Client: The target is the ATP-dependent Clp protease adapter protein ClpS: MSESITTLPKKSRRLKEEEEQKTKRQPPYNVILLNDDDHTFEYVIFMLQKLFGHPPERGMQMAKEVHTTGRVIVMTTALELAELKRDQIHAFGPDPLIDRCKGSMSATIEPAPI

The starting antibody Fv is: VH: QVQLQESGPGLVKPSETLSLTCTVSGFSHDNDLVHWVRQAPGKGLEWLGVIDRRDFIVYNTPFTSRLTISVDTSKNQFSLKLSSVTAADTAVYYCARLPGRDPGHWGQGTLVTVSS VL: EIVLTQSPDFQSVTPKEKVTITCRASQSVSDNLHWYQQKPDQSPKLLIKHASELASGIPSRFSGSGSGTDFTLTINSLEAEDAATYYCQQSSVDPRTFGQGTKLEIK

This is the structural model for those sequences.
């Protein structure tokens, strides 16, 4: 019985190595901005420039896409940076041009499909 | 307490650039807006644009080619530059905190006359 | 852009009368409609915000009502100091826009 505990390290070591290799080969993640009616196109363009460096023309294209389809991919990157960018969107604050706006836009992350 | 004070030259020659500053106090947030509005003598109010301390800027469409609004956050000073002025740009220029989140405070305004 | 149309453009009124000024928006602004008073050589002064909220320090004879596209400013017992030009302003969308003004004179 104590010998099976010491053999757990062998099986546990192989599973641990597989988990480490899988985490090192994680797919890129999409940062996805979700539509809402409480944020102006100007807010979206400004936020995308500040958080992602997108020029205004690209920000306008993304704002139109999120408005028409409900979602837009604003960045594809490694998991940890994708999580940071999602959190930055959630912390960006309300649209000051809309009196009823109470907070930030929403975003999600998901593995890129390929 | 919100306070706004405009300053700048009262006279500008045609084709030159009109430059104004607005010193603002009483901000609660970096996204509190400062609006620029003008009023030609005997006419109504015309919204020019808006800026916050993060450089969030929106211009009224007719002015996008001539108007520049900027901020110096170290001084809480907002600037307006209007290039290629004509007599049609003669107006009282205001900076303001307009209602929404703000209580609707206006500066006293400064008259800018465009004349030779 | 949202066009605000005020009525009337001009009104000459007797003291102590009730005065009604209207503002019609070209599309809905919900309650994001504000009223200002402007006297000669002065900056605009906020009277009413969000259609019906009386601004600080404004006499209770001023009131506002409406939502959507049709808004009303009412002065219930006009006083001599109320002679001014009145503007509506919307904050629902960019660009912020103002009505053309209603000039109110006292007989």
């Amino acid at each position: 019985m104590s010998e099976s505990i010491t053999t757990l390290p062998k099986k546990s070591r192989r599973l641990k190595e597989e988990e480490e290799q899988k985490t090192k080969r994680q797919p890129p993640y999409n940062v996805i901005l979700l539509n809402d009616d409480d944020h102006t196109f100007e807010y979206v363009i400004f936020m995308l420039q500040k958080l992602f460096g997108h020029p205004p023309e690209r920000g306008m294209q993304m704002a139109k896409e999120v408005h028409t389809t409900g979602r837009v991919i604003v960045m594809t990157t490694a998991l940890e940076l994708a999580e940071l960018k999602r959190d930055q969107i959630h912390a960006f604050g309300p649209d000051p041009l809309i009196d009823r706006c109470k907070g930030s836009m929403s975003a999600t992350i998901e593995p890129a499909p390929i | 307490q919100v306070q706004l004070q405009e300053s700048g030259p009262g006279l500008v020659k045609p084709s030159e650039t009109l430059s104004l500053t607005c010193t603002v106090s009483g901000f609660s947030h970096d996204n509190d807006l400062v609006h620029w509005v003008r009023q030609a003598p005997g006419k109504g109010l015309e919204w020019l644009g808006v800026i916050d301390r993060r450089d969030f800027i929106v211009y009224n469409t007719p002015f996008t080619s001539r108007l520049t609004i900027s901020v110096d956050t170290s001084k809480n000073q907002f600037s307006l530059k209007l290039s290629s002025v004509t007599a049609a740009d003669t107006a009282v220029y205001y900076c303001a905190r307009l209602p929404g989140r703000d209580p609707g405070h206006w500066g006293q305004g400064t008259l800018v006359t465009v004349s030779s | 852009e949202i066009v605000l149309t005020q009525s009337p453009d001009f009104q000459s009124v007797t003291p102590k009368e009730k005065v009604t000024i209207t503002c019609r928006a070209s599309q809905s602004v919900s309650d994001n409609l504000h009223w200002y008073q402007q006297k000669p050589d002065q900056s605009p002064k906020l009277l009413i915000k969000h259609a019906s909220e009386l601004a600080s320090g404004i006499p209770s004879r001023f009131s506002g009502s409406g939502s959507g596209t049709d808004f009303t400013l009412t002065i219930n017992s006009l006083e001599a100091e109320d002679a001014a030009t009145y503007y509506c302003q919307q904050s629902s969308v960019d660009p912020r826009t103002f009505g053309q003004g209603t000039k109110l004179e006292i007989k």

Consultant: Every structure and outcome here comes from a computed prediction, and none has experimental confirmation.

Client: I number each chain sequentially, marking heavy and light with H: and L: and leaving target residues unprefixed. Does H:L33K improve recognition of ClpS?

Consultant: No, predicted recognition worsens sharply. H:L33, in CDR-H1, rests against the target's P96, whereas the lysine design has no reliable placement. A charge is probably unwelcome beside that nonpolar ring. The starting design remains the baseline.

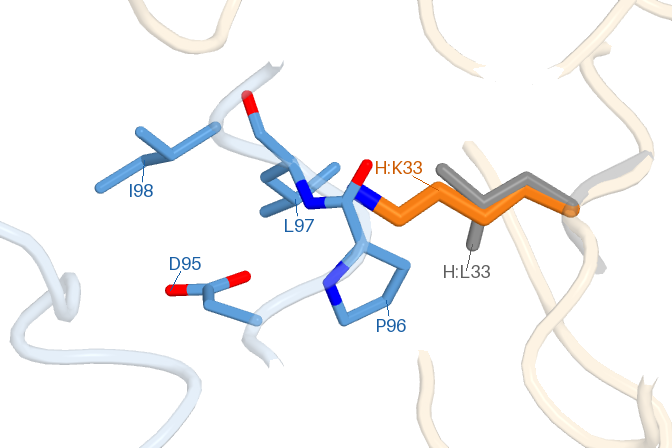
H:L33K is overlaid on the earlier pose, with the old side chain gray, the new one orange, and target residues D95, P96, L97 and I98 blue. Only one of the repeated predictions is pictured each time, with dashes for its possible hydrogen bonds; the text goes by what most predictions agree on, which may be fewer bonds.

Client: Is H:L33F + H:D55E a gain or a loss for binding, in your view?

Consultant: Seemingly neither; the prediction is a wash. Phenylalanine keeps the P96 contact and adds P94, while H:E55 in CDR-H2 grazes F46 as the aspartate does. H:R54 gains packing on F92 and hydrogen bonds to the F92 and P94 backbones, but H:V58 loses its packing on E42, as does L:R96 on L97. These changes may cancel, and neither swap is kept.

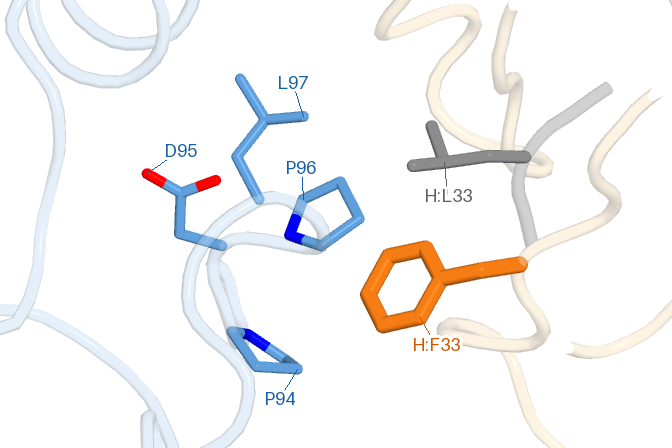
H:L33F is shown with target residues P94, D95, P96 and L97.

Client: Tell me whether H:D55W affects binding.

Consultant: It seems to: predicted binding weakens greatly. H:D55 only brushes F46, yet with tryptophan the antibody finds no convincing position. So faint a contact doesn't explain the loss, though the large ring may be hard to accommodate.

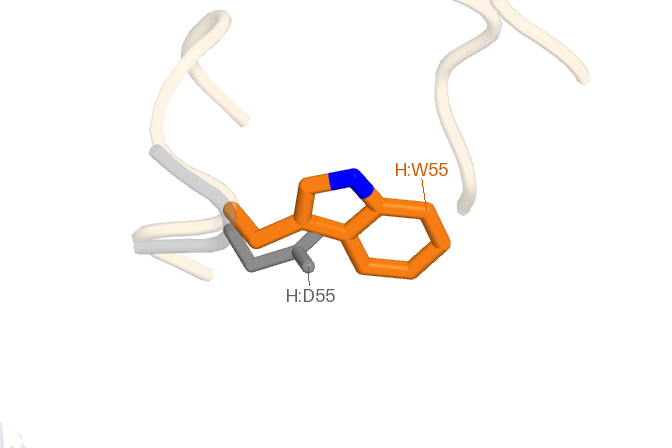
H:D55W is shown, with no target residue near enough to draw.

Client: Is H:D55E alone going to bind the target worse?

Consultant: No, about equally in the prediction. Either acid just skims F46, so the extra methylene appears to reach nothing useful. The baseline stands.

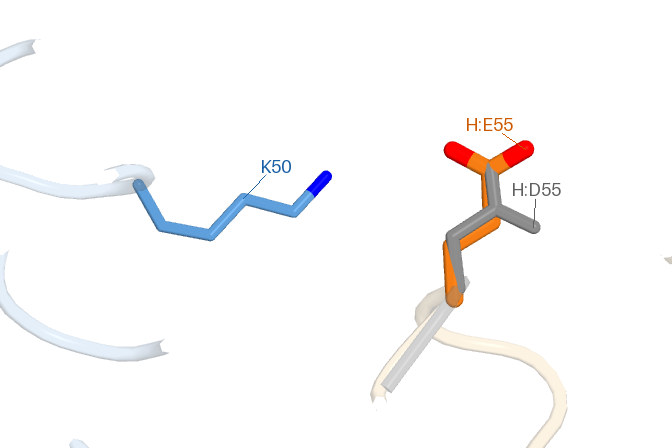
H:D55E is shown with the target's K50.

Client: Where does H:F56Y land relative to the baseline?

Consultant: Far below it, as modelled. H:F56 in CDR-H2 lies against E42, Y43 and F46 on a target helix and P96 and L97 on a loop. Tyrosine adds only a hydroxyl, yet leaves no dependable pose. I infer that this largely nonpolar site lacks either room or a hydrogen-bond partner for it.

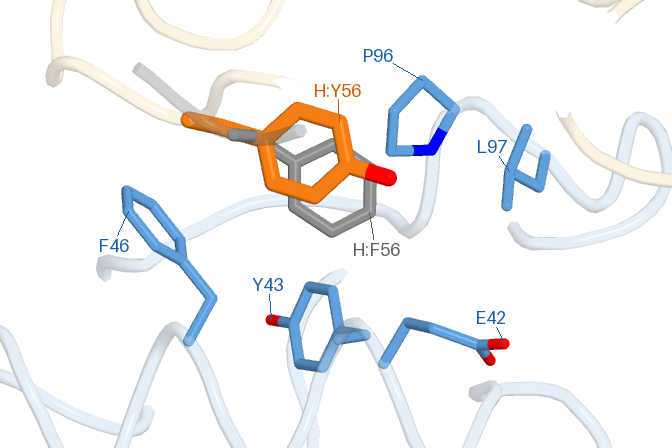
H:F56Y is shown among target residues E42, Y43, F46, P96 and L97.

Client: Does H:D55V + L:N32R confer better recognition?

Consultant: No, computed recognition is much worse. In the baseline, H:D55 grazes F46 and L:N32 in CDR-L1 sits against D99; after the swaps, the arrangement is uncertain. Arginine could in principle pair with D99, but its bulk might interfere, or the branched valine might strain CDR-H2. Neither swap can be blamed individually.

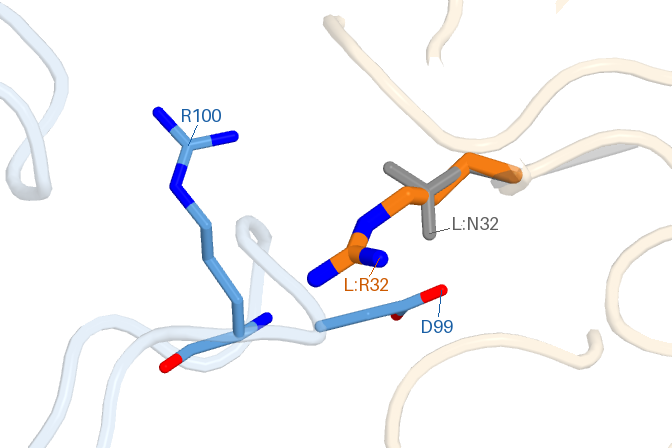
L:N32R is overlaid on the earlier pose beside target residues D99 and R100.

Client: Would you call H:G100I a gain or a loss?

Consultant: A large predicted loss. H:G100 in CDR-H3 lightly touches D99, and the isoleucine design cannot be placed with confidence. Glycine has no side chain, so isoleucine may be more than this baseline can fit beside the target loop.

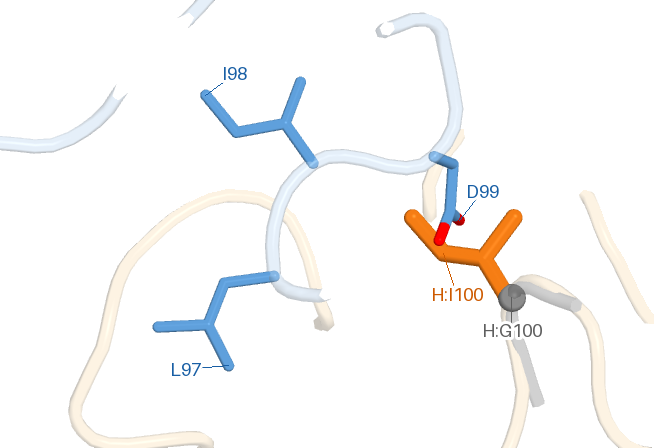
H:G100I is overlaid on the earlier pose near target residues L97, I98 and D99.

Client: Tell me whether H:F56I + L:D94G changes binding.

Consultant: It seems to: modelled binding falls steeply. The baseline has H:F56 bridging helix and loop, and L:D94 in CDR-L3 against L97, close to the like-charged E42. The new design yields no trustworthy contacts. Losing the aromatic ring is a plausible cause, but glycine could also loosen CDR-L3, and the pair doesn't separate them.

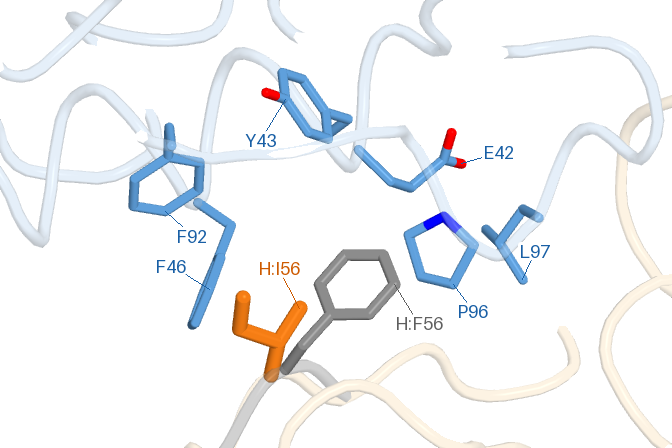
H:F56I is overlaid on the earlier pose among target residues E42, Y43, F46, F92, P96 and L97.

Client: Will H:D55A bind worse?

Consultant: No, it is expected to bind about equally. Alanine grazes F46 just as aspartate does, suggesting that the acid is dispensable. Elsewhere, L:D94 is no longer close to E42 and L:R96 stops packing against L97, perhaps a relief offset by a cost. The starting design is still the baseline.

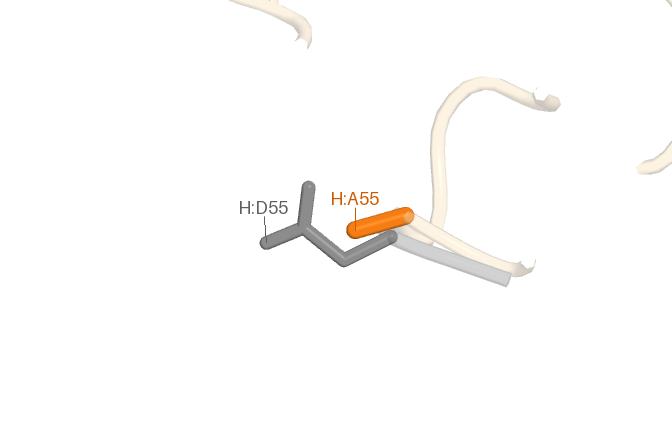
H:D55A is shown, with no target residue within drawing range.

Client: Where does L:D94S land against the baseline?

Consultant: Far above it in the prediction. Aspartate puts a negative charge near the target's E42 while resting on L97. Serine, small and neutral, keeps the L97 contact without that pairing of acids, so relief of repulsion is the likely reason. This design becomes the baseline.

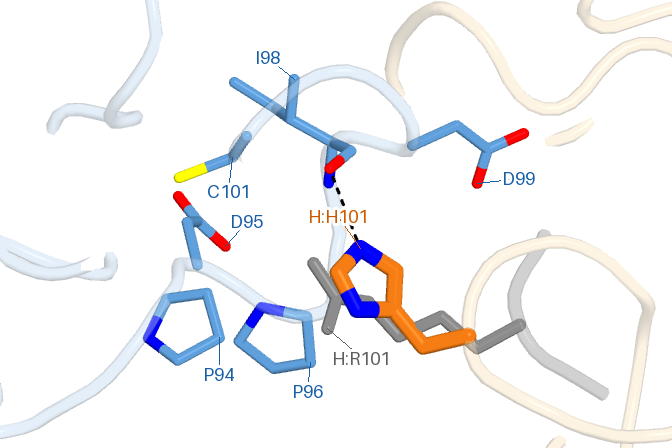
H:R101H is shown with target residues P94, D95, P96, I98, D99 and C101.

Client: Step back to the starting design, before that serine goes in. Does H:R101H improve recognition there?

Consultant: No; predicted recognition is essentially unaffected. H:R101 in CDR-H3 lies against P94 and hydrogen-bonds to the backbone of the target's C101. The shorter histidine gives those up and bonds to the I98 backbone, apparently a fair exchange. It is not kept, and the baseline going forward carries only L:D94S.

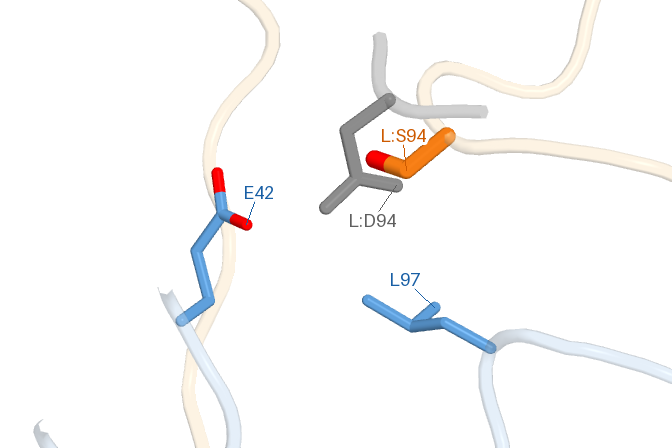
L:D94S is shown with target residues E42 and L97.

Client: On that baseline, is L:R96W a gain or a loss?

Consultant: Seemingly neither, as computed. L:R96 in CDR-L3 packs against L97 and hydrogen-bonds to its backbone; tryptophan retains only the packing. H:R101 gains a hydrogen bond to the D99 backbone and L:H50 also bonds to D99, while H:F56 loses Y43. The trades appear to balance, and arginine stays.

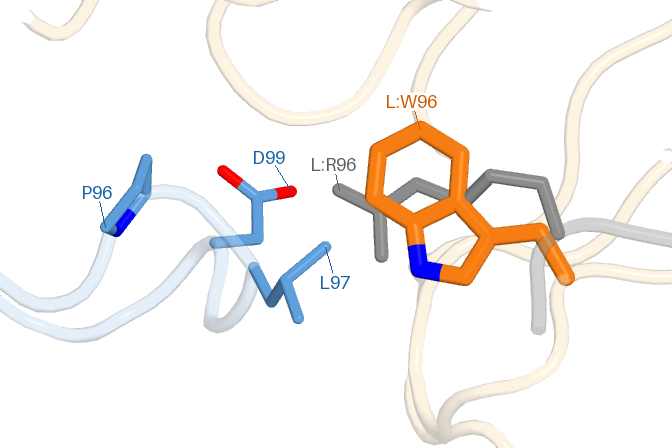
L:R96W is shown with target residues P96, L97 and D99.

Client: Tell me whether L:V93G affects binding.

Consultant: It seems to: predicted binding improves. Valine at this CDR-L3 position only skims L97, and glycine skims both L97 and I98. Such light contacts hardly explain the gain, though glycine's flexibility may let the loop settle more comfortably. L:V93G joins L:D94S in the baseline.

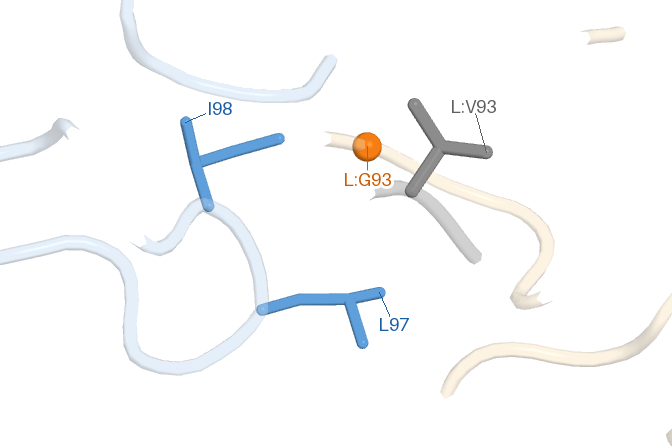
L:V93G is shown with target residues L97 and I98.

Client: Is H:R54K going to bind worse?

Consultant: Yes, worse, according to the prediction. H:R54 in CDR-H2 lies against F46, whereas lysine makes only glancing contact with F46 and K50. Both are positive, so arginine's reach and flat guanidinium group probably suit the aromatic ring better. The baseline keeps arginine.

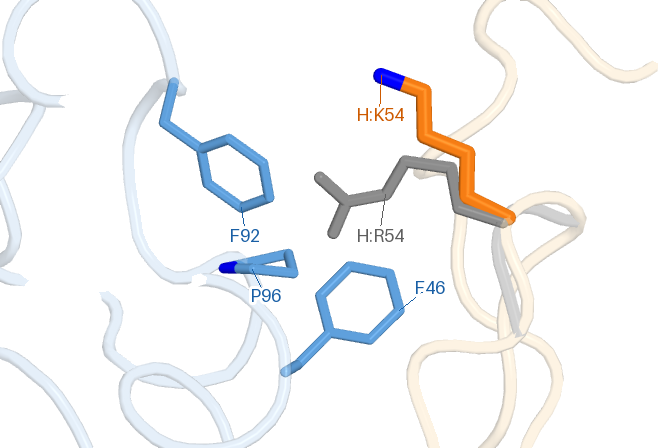
H:R54K is shown with target residues F46, F92 and P96.

Client: Where does H:D55E + L:P95Q land?

Consultant: Above the baseline, as modelled. H:E55 still only brushes F46, and neither L:P95 nor L:Q95 in CDR-L3 holds a steady target contact. However, neighbouring L:S94 gains packing on T40 and a hydrogen bond to E42, while H:V50 and H:V58 lose their packing on L97, as does L:N32 on D99. Replacing proline may reshape CDR-L3. H:D55E alone is neutral on the starting design, but neither swap is isolated on this baseline, so the credit belongs to the pair. Both carry forward.

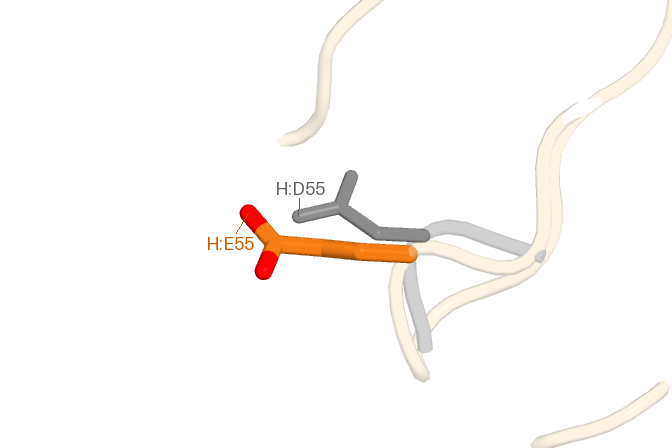
H:D55E is shown, with no target residue close enough to appear.

Client: Does H:N31R confer improved recognition?

Consultant: No; computed recognition stays about level. H:N31 in CDR-H1 rests on P96, and the longer arginine also reaches P94. H:R101 gains packing on D99 and hydrogen bonds to the I98 and D99 backbones. The contacts don't explain why these additions bring no benefit, and the swap is left out.

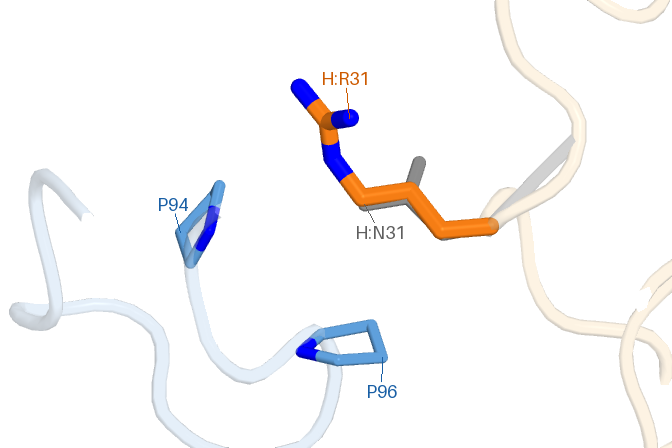
H:N31R is shown with target residues P94 and P96.

Client: Do you see L:S91R as a gain or a loss?

Consultant: A wash, by prediction. In this baseline, L:S91 in CDR-L3 scarcely meets L97 and D99, while arginine forms a salt bridge with D99. The cost of stripping water from the charges and fixing a long side chain may offset the attraction. Serine stays.

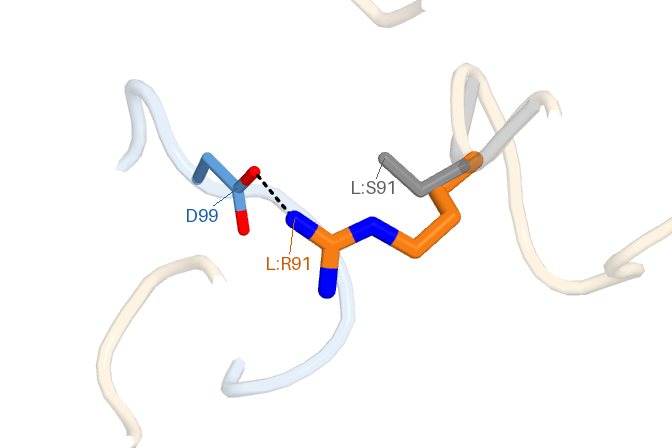
L:S91R is shown with the target's D99.

Client: Tell me whether H:G100V affects binding.

Consultant: It doesn't appear to in the prediction. Valine sits against D99, which glycine merely grazes, but a nonpolar group probably offers an acid little. So this position can accept a side chain. The contrast with H:G100I could reflect valine's smaller size or the different baseline. Glycine is retained.

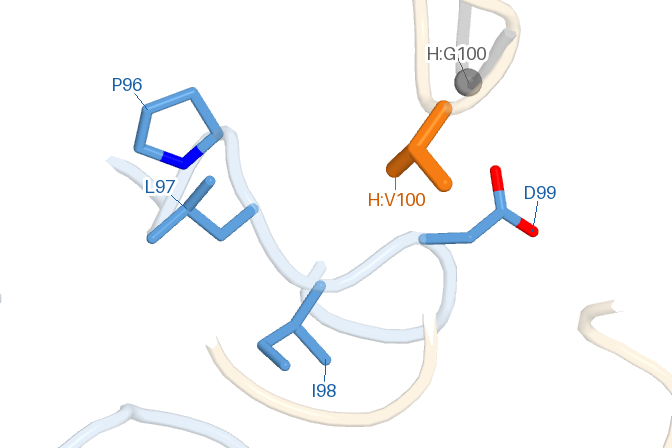
H:G100V is shown with target residues P96, L97, I98 and D99.

Client: Which design ranks best overall?

Consultant: The one carrying H:D55E + L:V93G + L:D94S + L:P95Q, which has a confidently modelled interface and is predicted to bind far better than the start. Its sequence is: VH: QVQLQESGPGLVKPSETLSLTCTVSGFSHDNDLVHWVRQAPGKGLEWLGVIDRREFIVYNTPFTSRLTISVDTSKNQFSLKLSSVTAADTAVYYCARLPGRDPGHWGQGTLVTVSS VL: EIVLTQSPDFQSVTPKEKVTITCRASQSVSDNLHWYQQKPDQSPKLLIKHASELASGIPSRFSGSGSGTDFTLTINSLEAEDAATYYCQQSSGSQRTFGQGTKLEIK

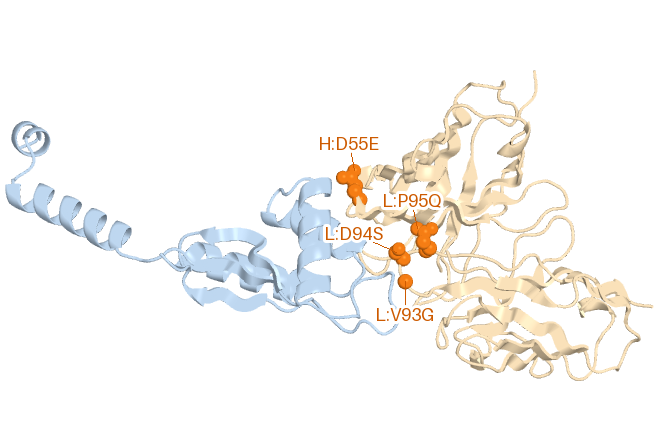
The whole final complex shows the target in pale blue and the binder in pale orange, with side chains that differ from the start as orange spheres.

Client: What does this target want from a binder?

Consultant: The predictions favor nonpolar cover for the target's F46, P96 and L97. That means phenylalanine at H:56 bridging helix and loop, a hydrophobic residue such as leucine at H:33, and arginine over lysine at H:54. H:N31 on P96 and H:V58 on E42 add packing, while L:H50 hydrogen-bonds to D99 and L:R96 to the L97 backbone, though tryptophan at L:96 does about as well.

In CDR-L3, they favor a small, neutral hydrogen-bonding residue at L:94 facing T40 and E42, glycine at L:93, and glutamine at L:95 in company with H:E55. They disfavor an acid beside E42, lysine at H:33, a hydroxyl on H:F56, tryptophan at H:55 and, at least on the starting design, isoleucine at H:100. Extra contacts with P94 or D99, even a salt bridge, bring no clear predicted gain.